Designing a nanobody against a DUF2288 domain-containing protein

This site on a DUF2288 domain-containing protein asks a binder to cover nonpolar surface while satisfying the polar groups around it. Alanines, valines, an isoleucine and a tyrosine lie alongside glutamates, an arginine and a loop with exposed backbone. Burying the nonpolar groups is generally favorable, but any polar group that loses its water needs a new partner.

The target sequence is: MTDQTSTLYAKLLGETAQISWQELQPYFARGALLQVSAALDLVEAAQALAEDDRTKVAAWLGSGDLAKVDEARAEDFLARDPQLWAVVVAPWVLIQERGARTSSN

The starting nanobody is: EVQLVESGGGVVQPGGSLRLSCAASGSISSRNILYWYRQAAGIERELIATIASNGYTDYVDSVKGRFTISRDNSENTMYLQMNSLRAEDTGLYYCAALRLAGGRYSTYWGQGTLVTVSS

Predicted structure:
């Protein structure tokens, strides 16, 4: 592992943790929440934001793998209270729903 | 349990200044994200300033240029310098911390300190 890349990824991984929708509401109100799709590594998205990787961020915004949380999504989170994970890359808070599927197929 | 204690509130004339302090006890570290909120009577609590562990600061537009958030990690204390105060700044001011512990983010709140700007 290279020291620069591993250090940042490891730091962001260690700062990734569970959070409730209640704690996220102030960030939603300011437009600072970014939802990360299940297809994308939450920490990789955080790292790209922290490194100002405009190419990756633009691609994910275009594909919808990274998107601002809108009112419809916020109402869904309030109603379901799902397991959310977060990492903070100021001014953003990136979130990802994990365990949204309640069955293992 | 983490305890946050605000101080420095009081009565001040429009155009005046106050400096609020928020002392933390327990396990608040330099890694926590710290906030100032305010609440006017009959209104929802409003986030007004943020200071992240990386030194990033952010403010709502209504206080930008007038208020400055800062932290002293060696004393486990956060400050809000409030200048050019206006009547609409009257309210109960809370410090808060988003703390990561035990694999979970939780928000801890102080009890609040009252700021009155009388016209």
């Amino acid at each position: 592992m290279t020291d620069q890349t591993s250090t940042l990824y490891a730091k962001l991984l260690g700062e990734t943790a569970q959070i409730s929708w209640q704690e996220l509401q102030p960030y939603f109100a300011r437009g600072a929440l970014l939802q990360v799709s299940a297809a994308l590594d939450l920490v990789e998205a955080a790292q790209a934001l922290a490194e100002d990787d405009r190419t990756k961020v633009a691609a994910w915004l275009g594909s919808g793998d990274l998107a601002k949380v809108d009112e419809a999504r916020a109402e869904d989170f309030l109603a379901r209270d799902p397991q959310l994970w977060a990492v903070v890359v100021a001014p953003w808070v990136l979130i990802q729903e994990r365990g949204a599927r309640t069955s293992s197929n | 349990e983490v305890q946050l204690v605000e101080s420095g509130g009081g009565v001040v004339q429009p155009g005046g200044s106050l400096r609020l302090s928020c002392a933390a006890s327990g396990s608040i570290s330099s890694r926590n994200i710290l906030y100032w909120y305010r609440q006017a009577a009959g209104i929802e609590r409003e986030l007004i300033a943020t200071i992240a562990s990386n030194g990033y600061t952010d403010y709502v537009d209504s206080v930008k240029g007038r208020f400055t958030i800062s932290r002293d990690n060696s004393e486990n204390t956060m400050y809000l310098q409030m200048n050019s105060l206006r009547a609409e700044d009257t309210g109960l001011y809370y410090c808060a911390a988003l703390r990561l512990a035990g694999g979970r983010y939780s928000t801890y709140w102080g009890q609040g300190t009252l700021v009155t700007v009388s016209s």

All structures and effects on binding here come from computed models of the complex, with nothing measured. Residues are numbered sequentially along each chain, without an antibody numbering scheme. Each variant makes replacements in the best nanobody so far, called the reference.

At the start, the nanobody's first binding loop, CDR1, sets Ile33 against target Val88 and Tyr35 against target Tyr27. In CDR2, Tyr56 covers target Ala90 and Pro91, while Asp58 pairs with target Arg30, which framework Leu47 also touches. CDR3 runs along the target from Glu15 to Ile19 and reaches Glu23.

The first variant is Ser30Thr + Tyr105Ser. Ser30 in CDR1 has no steady contact. Tyr105 in CDR3 lies against target Ala17 and Ile19, hydrogen-bonds to the backbone of target Glu15, and pairs its own backbone with that of target Gln18. Predicted binding is reduced, and the starting design remains the reference. The model gives no reliable placement for this variant, so its contacts cannot explain the loss.

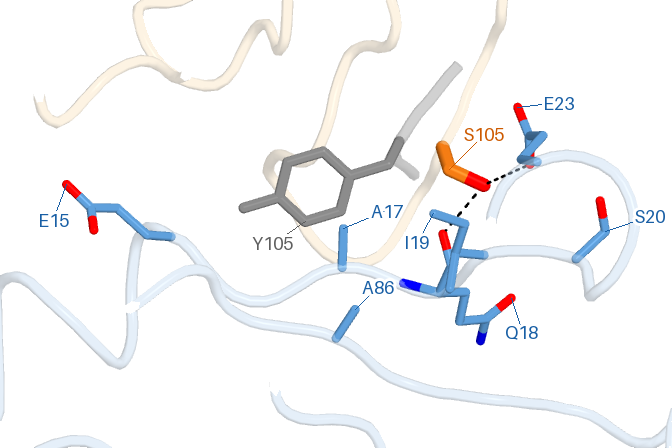
Tyr105Ser is shown with the old side chain gray, the new one orange, and target residues including Glu15, Gln18 and Ile19 blue. Throughout, dashed lines are the polar contacts of just the one model drawn; only those that persist from model to model count as bonds in the text.

Ser30Thr + Tyr35His changes CDR1 alone, where Tyr35 both hydrogen-bonds to and rests against target Tyr27. Predicted binding is improved, and both replacements enter the reference. His35 keeps both kinds of contact, while Thr30, like the serine, has no steady partner. The smaller ring may fit better beside target Tyr27, but the contacts show no clear cause, and neither replacement can take sole credit.

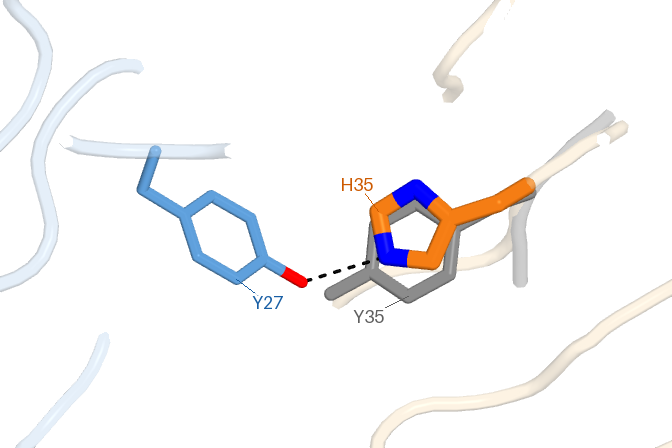
Tyr35His is shown beside target Tyr27.

Tyr105Ser + Thr107Asn alters CDR3. In the new reference, Tyr105 also touches target Ala86, and Thr107 hydrogen-bonds to target Glu23 through both backbone and side chain. This pair greatly reduces predicted binding and is dropped. No dependable arrangement of the complex emerges. Disturbing two of the loop's attachments at once may be more than it tolerates.

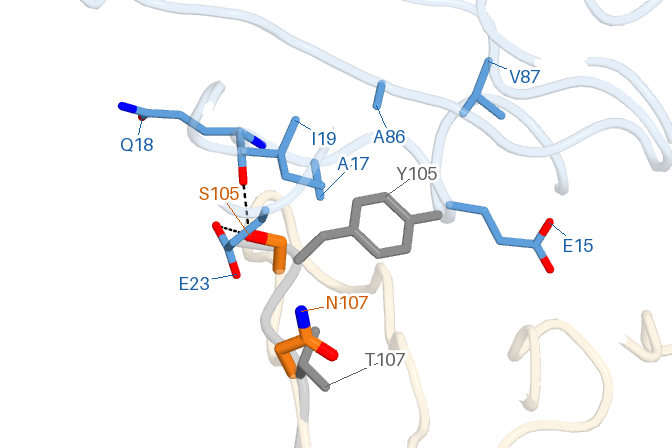
Tyr105Ser + Thr107Asn appears with target residues including Gln18, Ile19 and Glu23.

In Thr50Tyr + Leu98Thr, the CDR2 threonine has no regular partner, whereas the CDR3 leucine sits against target Ile19 and Tyr27. Predicted binding is reduced, so the reference stands. Tyr50 reaches target Tyr27, but Thr98 only grazes it. Nanobody Leu47 and Tyr105 lose contact with target Arg30 and Ala86, respectively, and nanobody Lys64 comes near the similarly charged target Arg30. The added ring probably fails to repay the lost packing and the repulsion.

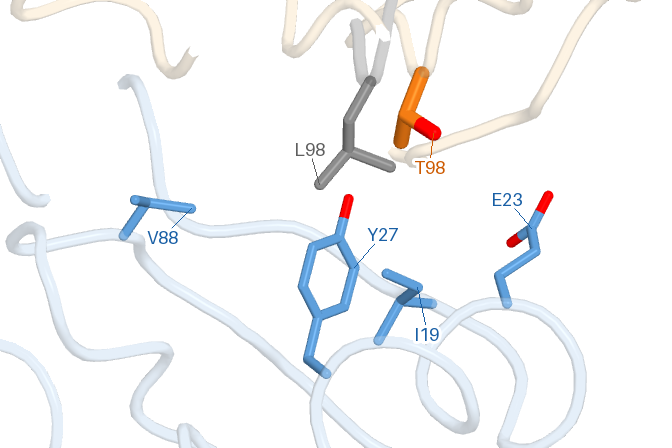
Leu98Thr is shown among target Ile19, Glu23, Tyr27 and Val88.

Arg104Lys + Tyr105Ser replaces the tyrosine together with its neighbor, which only brushes the target from Ala17 to Ser20. The result is a large reduction in predicted binding, and neither replacement is kept. The nanobody cannot be placed with confidence. Lysine preserves the positive charge, so net charge is not the explanation, but the cause remains unclear.

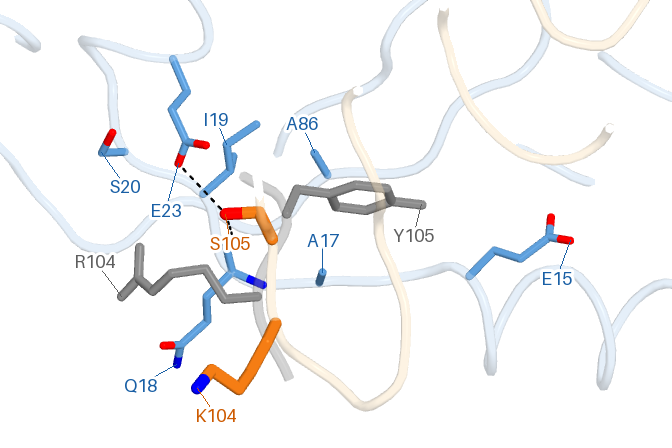
Arg104Lys + Tyr105Ser appears near target Ala17, Gln18, Ile19 and Ser20.

Asp58Glu + Tyr105Leu lengthens the acid that forms a salt bridge with target Arg30 and exchanges the ring lying on target Ala17, Ile19 and Ala86. Predicted binding is sharply reduced, leaving the reference in place. There is no trustworthy structure to inspect. Leucine cannot supply the tyrosine's side-chain hydrogen bond, and glutamate may misplace the charge, so either could contribute.

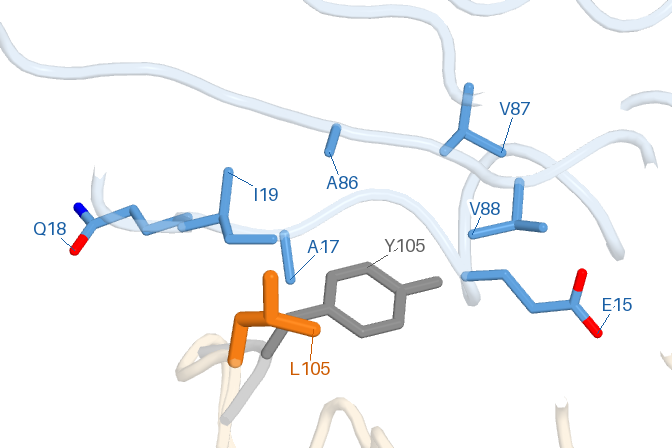
Tyr105Leu is overlaid on the reference pose, near target Ala17, Ile19 and Ala86.

Next comes Tyr59Trp + Gly103His. Tyr59 in CDR2 lightly touches target Arg30, and Gly103 in CDR3 shares a backbone hydrogen bond with target Gln18. With predicted binding reduced, the variant is set aside. His103 keeps that bond and the Trp59 backbone bonds to target Arg30, but nanobody Leu100 leaves target Ala17. Adding a side chain at the glycine may shift the loop, although the tryptophan's effect cannot be separated.

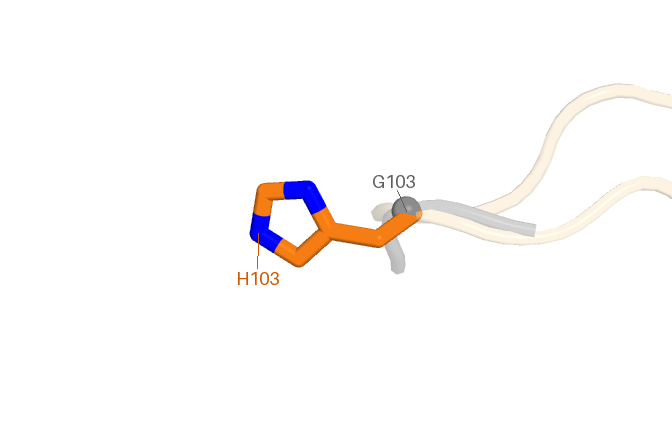
Gly103His is shown with no target residue near enough to draw.

Arg104Asn + Tyr105Gln puts amides in place of the arginine that skims the target loop and the tyrosine that lies against it. Predicted binding is much reduced, and the reference holds. The model settles on no convincing complex. Loss of the ring's packing or of the positive charge could matter, but neither is tested alone.

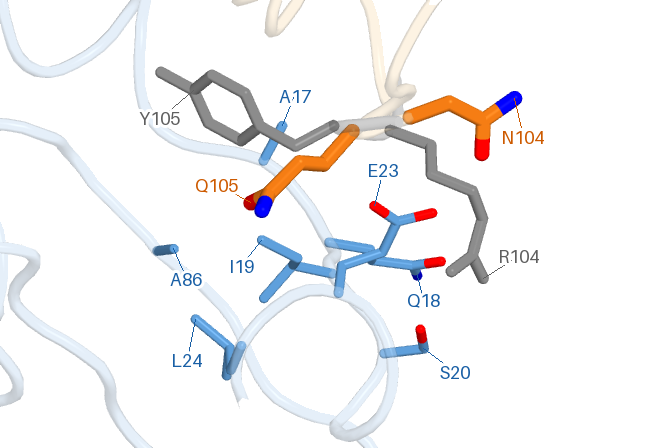
Arg104Asn + Tyr105Gln is overlaid on the reference pose, near target Gln18, Ile19, Ser20 and Glu23.

Asn32Gly + Tyr105Gly removes two side chains: a CDR1 asparagine without a steady contact, and the tyrosine that reaches target Glu15, Ala17, Ile19 and Ala86. This reduces predicted binding and is not carried forward. Gly105 retains only the backbone pairing with target Gln18, which evidently needs no ring. Nanobody Leu100 moves from target Glu15 to Ala86, and nanobody Arg31 forms a salt bridge with target Glu15 while approaching the positive target Lys11. These mixed gains seem too small to replace the lost contacts.

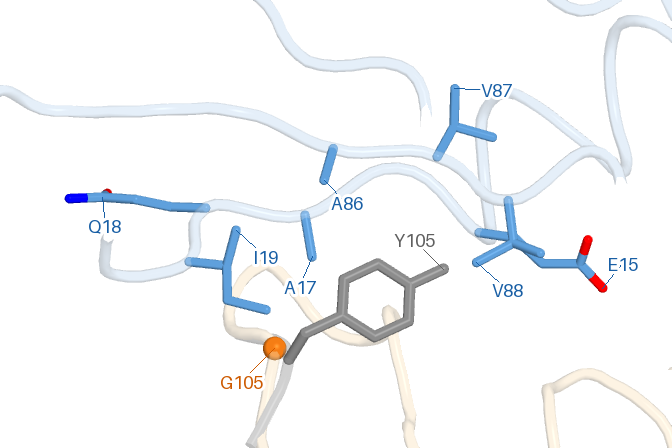
Tyr105Gly is shown with target residues including Glu15, Ala17, Gln18 and Ile19.

Leu98Trp + Tyr105Glu enlarges the residue touching target Ile19 and Tyr27 and puts an acid where the tyrosine meets the target loop. A large reduction in predicted binding follows, and the pair is discarded. Without a reliable structure, crowding by tryptophan and repulsion from target Glu15 or Glu23 are only plausible explanations.

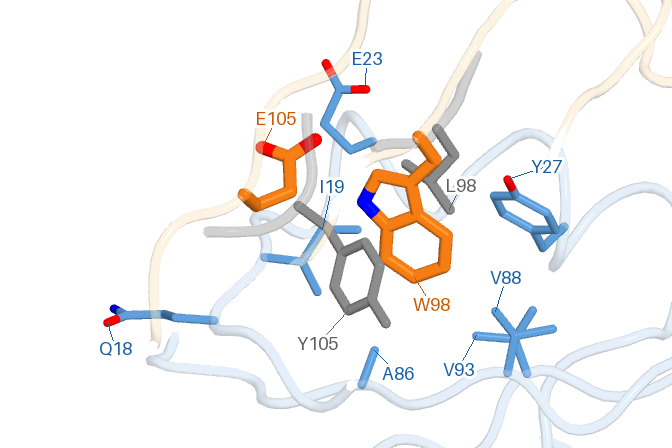
Leu98Trp + Tyr105Glu appears among target residues including Ile19, Glu23, Tyr27 and Val88.

Tyr59Trp + Tyr105Lys changes the tyrosine grazing target Arg30 and the one covering target Ala17, Ile19 and Ala86. Predicted binding is greatly reduced, so the reference stays. The nanobody's position is again uncertain. Variants with either charge at position 105 have now fared badly, perhaps because a charge is costly to bury against those nonpolar residues.

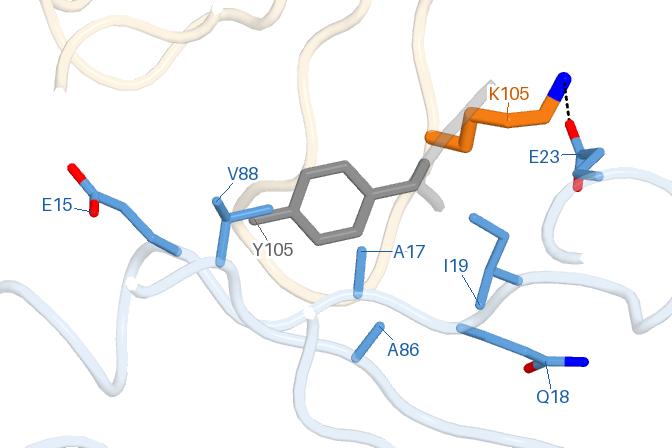
Tyr105Lys is shown near target Glu15, Ala17, Ile19 and Glu23.

In Arg31Met + Tyr105Ser, the CDR1 arginine has no steady contact in the reference, while the tyrosine has its nonpolar contacts and its bonds to the backbone of target Glu15 and Gln18. Predicted binding is greatly improved, and this variant becomes the reference. Ser105 keeps the backbone pairing with target Gln18 and still touches target Ile19, and its hydroxyl bonds to both the Gln18 backbone and target Glu23. Nanobody Leu100 trades target Glu15 for Ala86 and Val87, while nanobody Thr107 loses its backbone bond to target Glu23.

A short side chain with a hydroxyl appears to suit this polar edge and may let Leu100 settle onto the target's strand. Yet the same serine appeared in three variants with reduced predicted binding, so its company matters. Met31 has no steady contact. Removing the arginine might avoid an approach to target Lys11 like the one seen earlier, but the gain can only be assigned to the pair.

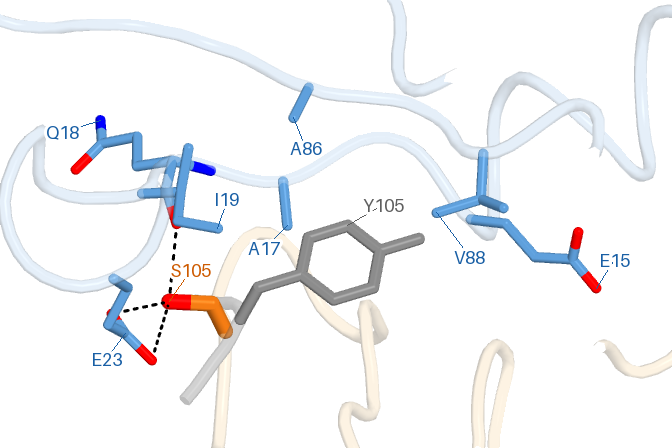
Tyr105Ser is shown with target residues including Gln18, Ile19, Glu23 and Ala86.

Asn54Phe + Ser105Trp replaces a CDR2 asparagine that just reaches target Ala90 and the serine bonded to target Gln18 and Glu23. Predicted binding is strongly reduced, and neither ring is retained. No credible binding arrangement results. Tryptophan is unlikely to reproduce the serine's close hydrogen bonds, although the phenylalanine may also interfere.

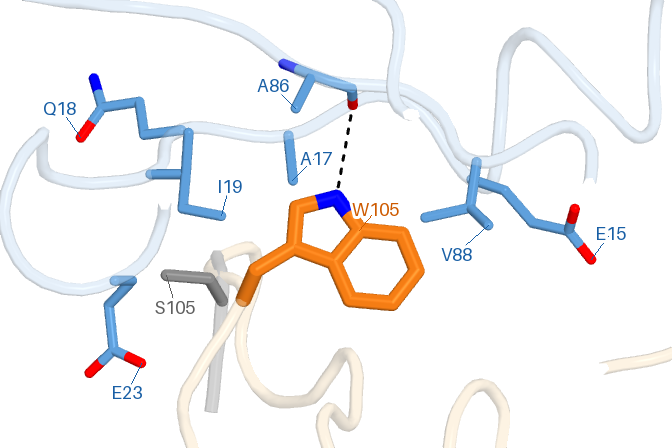
Ser105Trp appears near target Ala17, Gln18, Ile19 and Glu23.

Asn54Gln + Ser105Asp revisits the same positions, beside target Ala90 and target Gln18 and Glu23, with polar side chains. The variant is rejected, its predicted binding far reduced. It too lacks a reliable structure. A likely difficulty is that aspartate replaces a hydrogen-bond donor with a negative charge next to target Glu23.

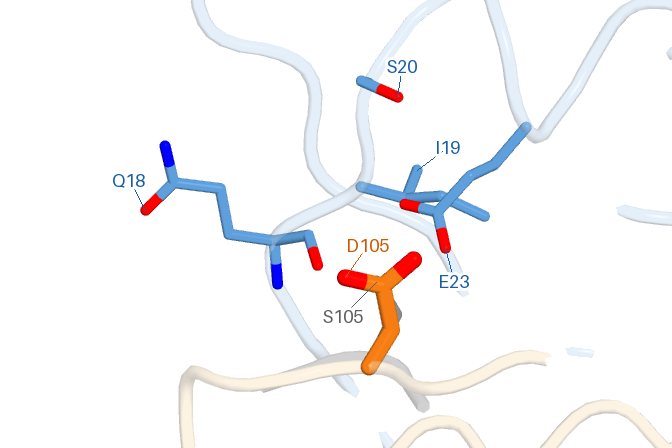
Ser105Asp is shown beside target Gln18, Ile19, Ser20 and Glu23.

Tyr56Arg + Asp58Leu changes the CDR2 ring lying on target Ala90 and Pro91 and the acid paired with target Arg30. Predicted binding is greatly reduced, and the reference is kept. Arg56 touches only target Ala90, and Leu58 offers target Arg30 a backbone hydrogen bond in place of the salt bridge. Losing both the ring against proline and the charge pair probably accounts for the result, in unknown shares.

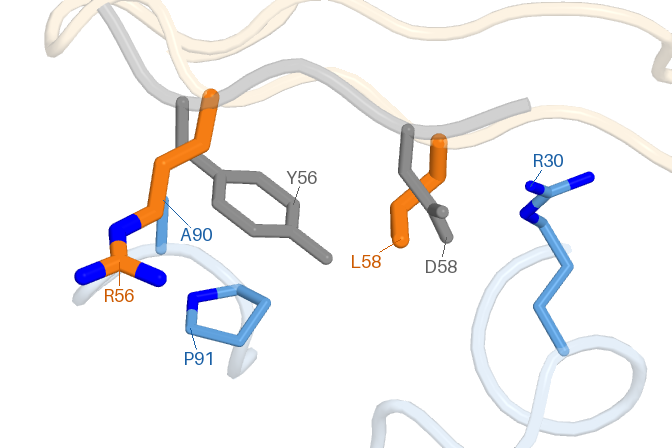
Tyr56Arg + Asp58Leu is shown with target Arg30, Ala90 and Pro91.

In Asn32Pro + Gly103Asp, the asparagine now rests against target Val88, and the glycine pairs with the backbone of target Gln18. Predicted binding is reduced, so neither replacement is adopted. Pro32 still meets target Val88, but Asp103 loses the backbone bond. Also gone are the bond from Ser105 to target Glu23, the contact of Leu100 with target Val87, and the salt bridge from Asp58 to target Arg30, though Thr107 regains its backbone bond to target Glu23. Such scattered changes suggest a shift in how the whole nanobody sits.

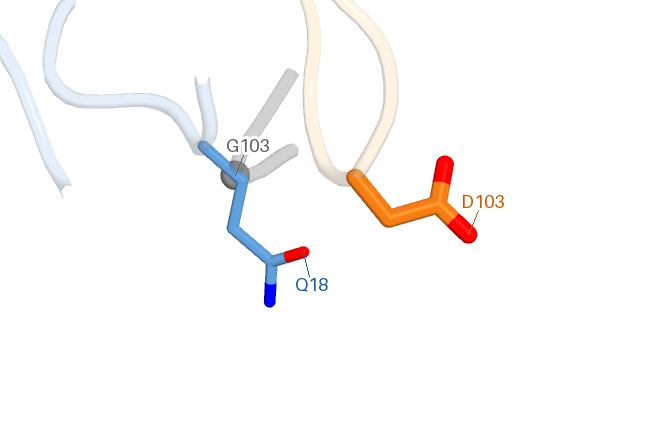
Gly103Asp is shown near target Gln18, with the reference nanobody overlaid on the variant's pose.

The best design overall carries Ser30Thr + Arg31Met + Tyr35His + Tyr105Ser. Its predicted binding is greatly improved over the start, and its interface is modelled with moderate confidence.

Its sequence is: EVQLVESGGGVVQPGGSLRLSCAASGSISTMNILHWYRQAAGIERELIATIASNGYTDYVDSVKGRFTISRDNSENTMYLQMNSLRAEDTGLYYCAALRLAGGRSSTYWGQGTLVTVSS

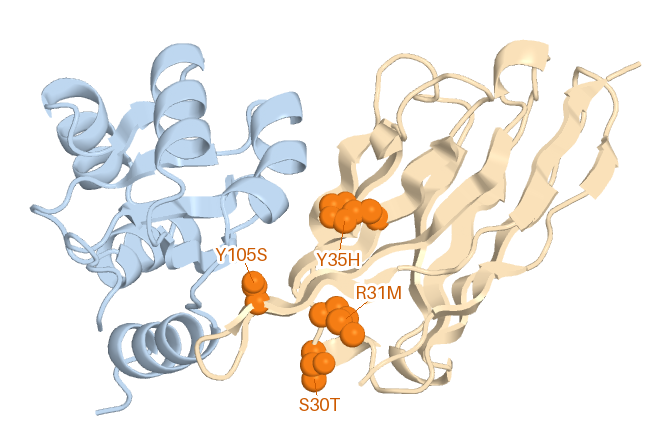
The whole final complex is shown with the target pale blue, the nanobody pale orange, and side chains that differ from the start as orange spheres.

The predictions favor a binder whose CDR3 pairs with the backbone of target Gln18, using glycine at 103 and a small hydrogen-bond donor at 105. Ser105, favored here only together with Met31, joins Thr107 in bonding to target Glu23. Nonpolar side chains of moderate size cover the adjoining surface: Leu100 on target Ala17, Ala86 and Val87, Leu98 on target Tyr27, and Ile33 on target Tyr27 and Val88. His35 adds a ring that hydrogen-bonds to target Tyr27. In CDR2, the models favor an aromatic residue at 56 over target Ala90 and Pro91, and aspartate at 58 opposite target Arg30. Although every replacement was tested in a pair, the predictions argue against a charge or tryptophan at 105, a larger residue at 103, threonine or tryptophan at 98, and giving up the CDR2 ring and salt bridge.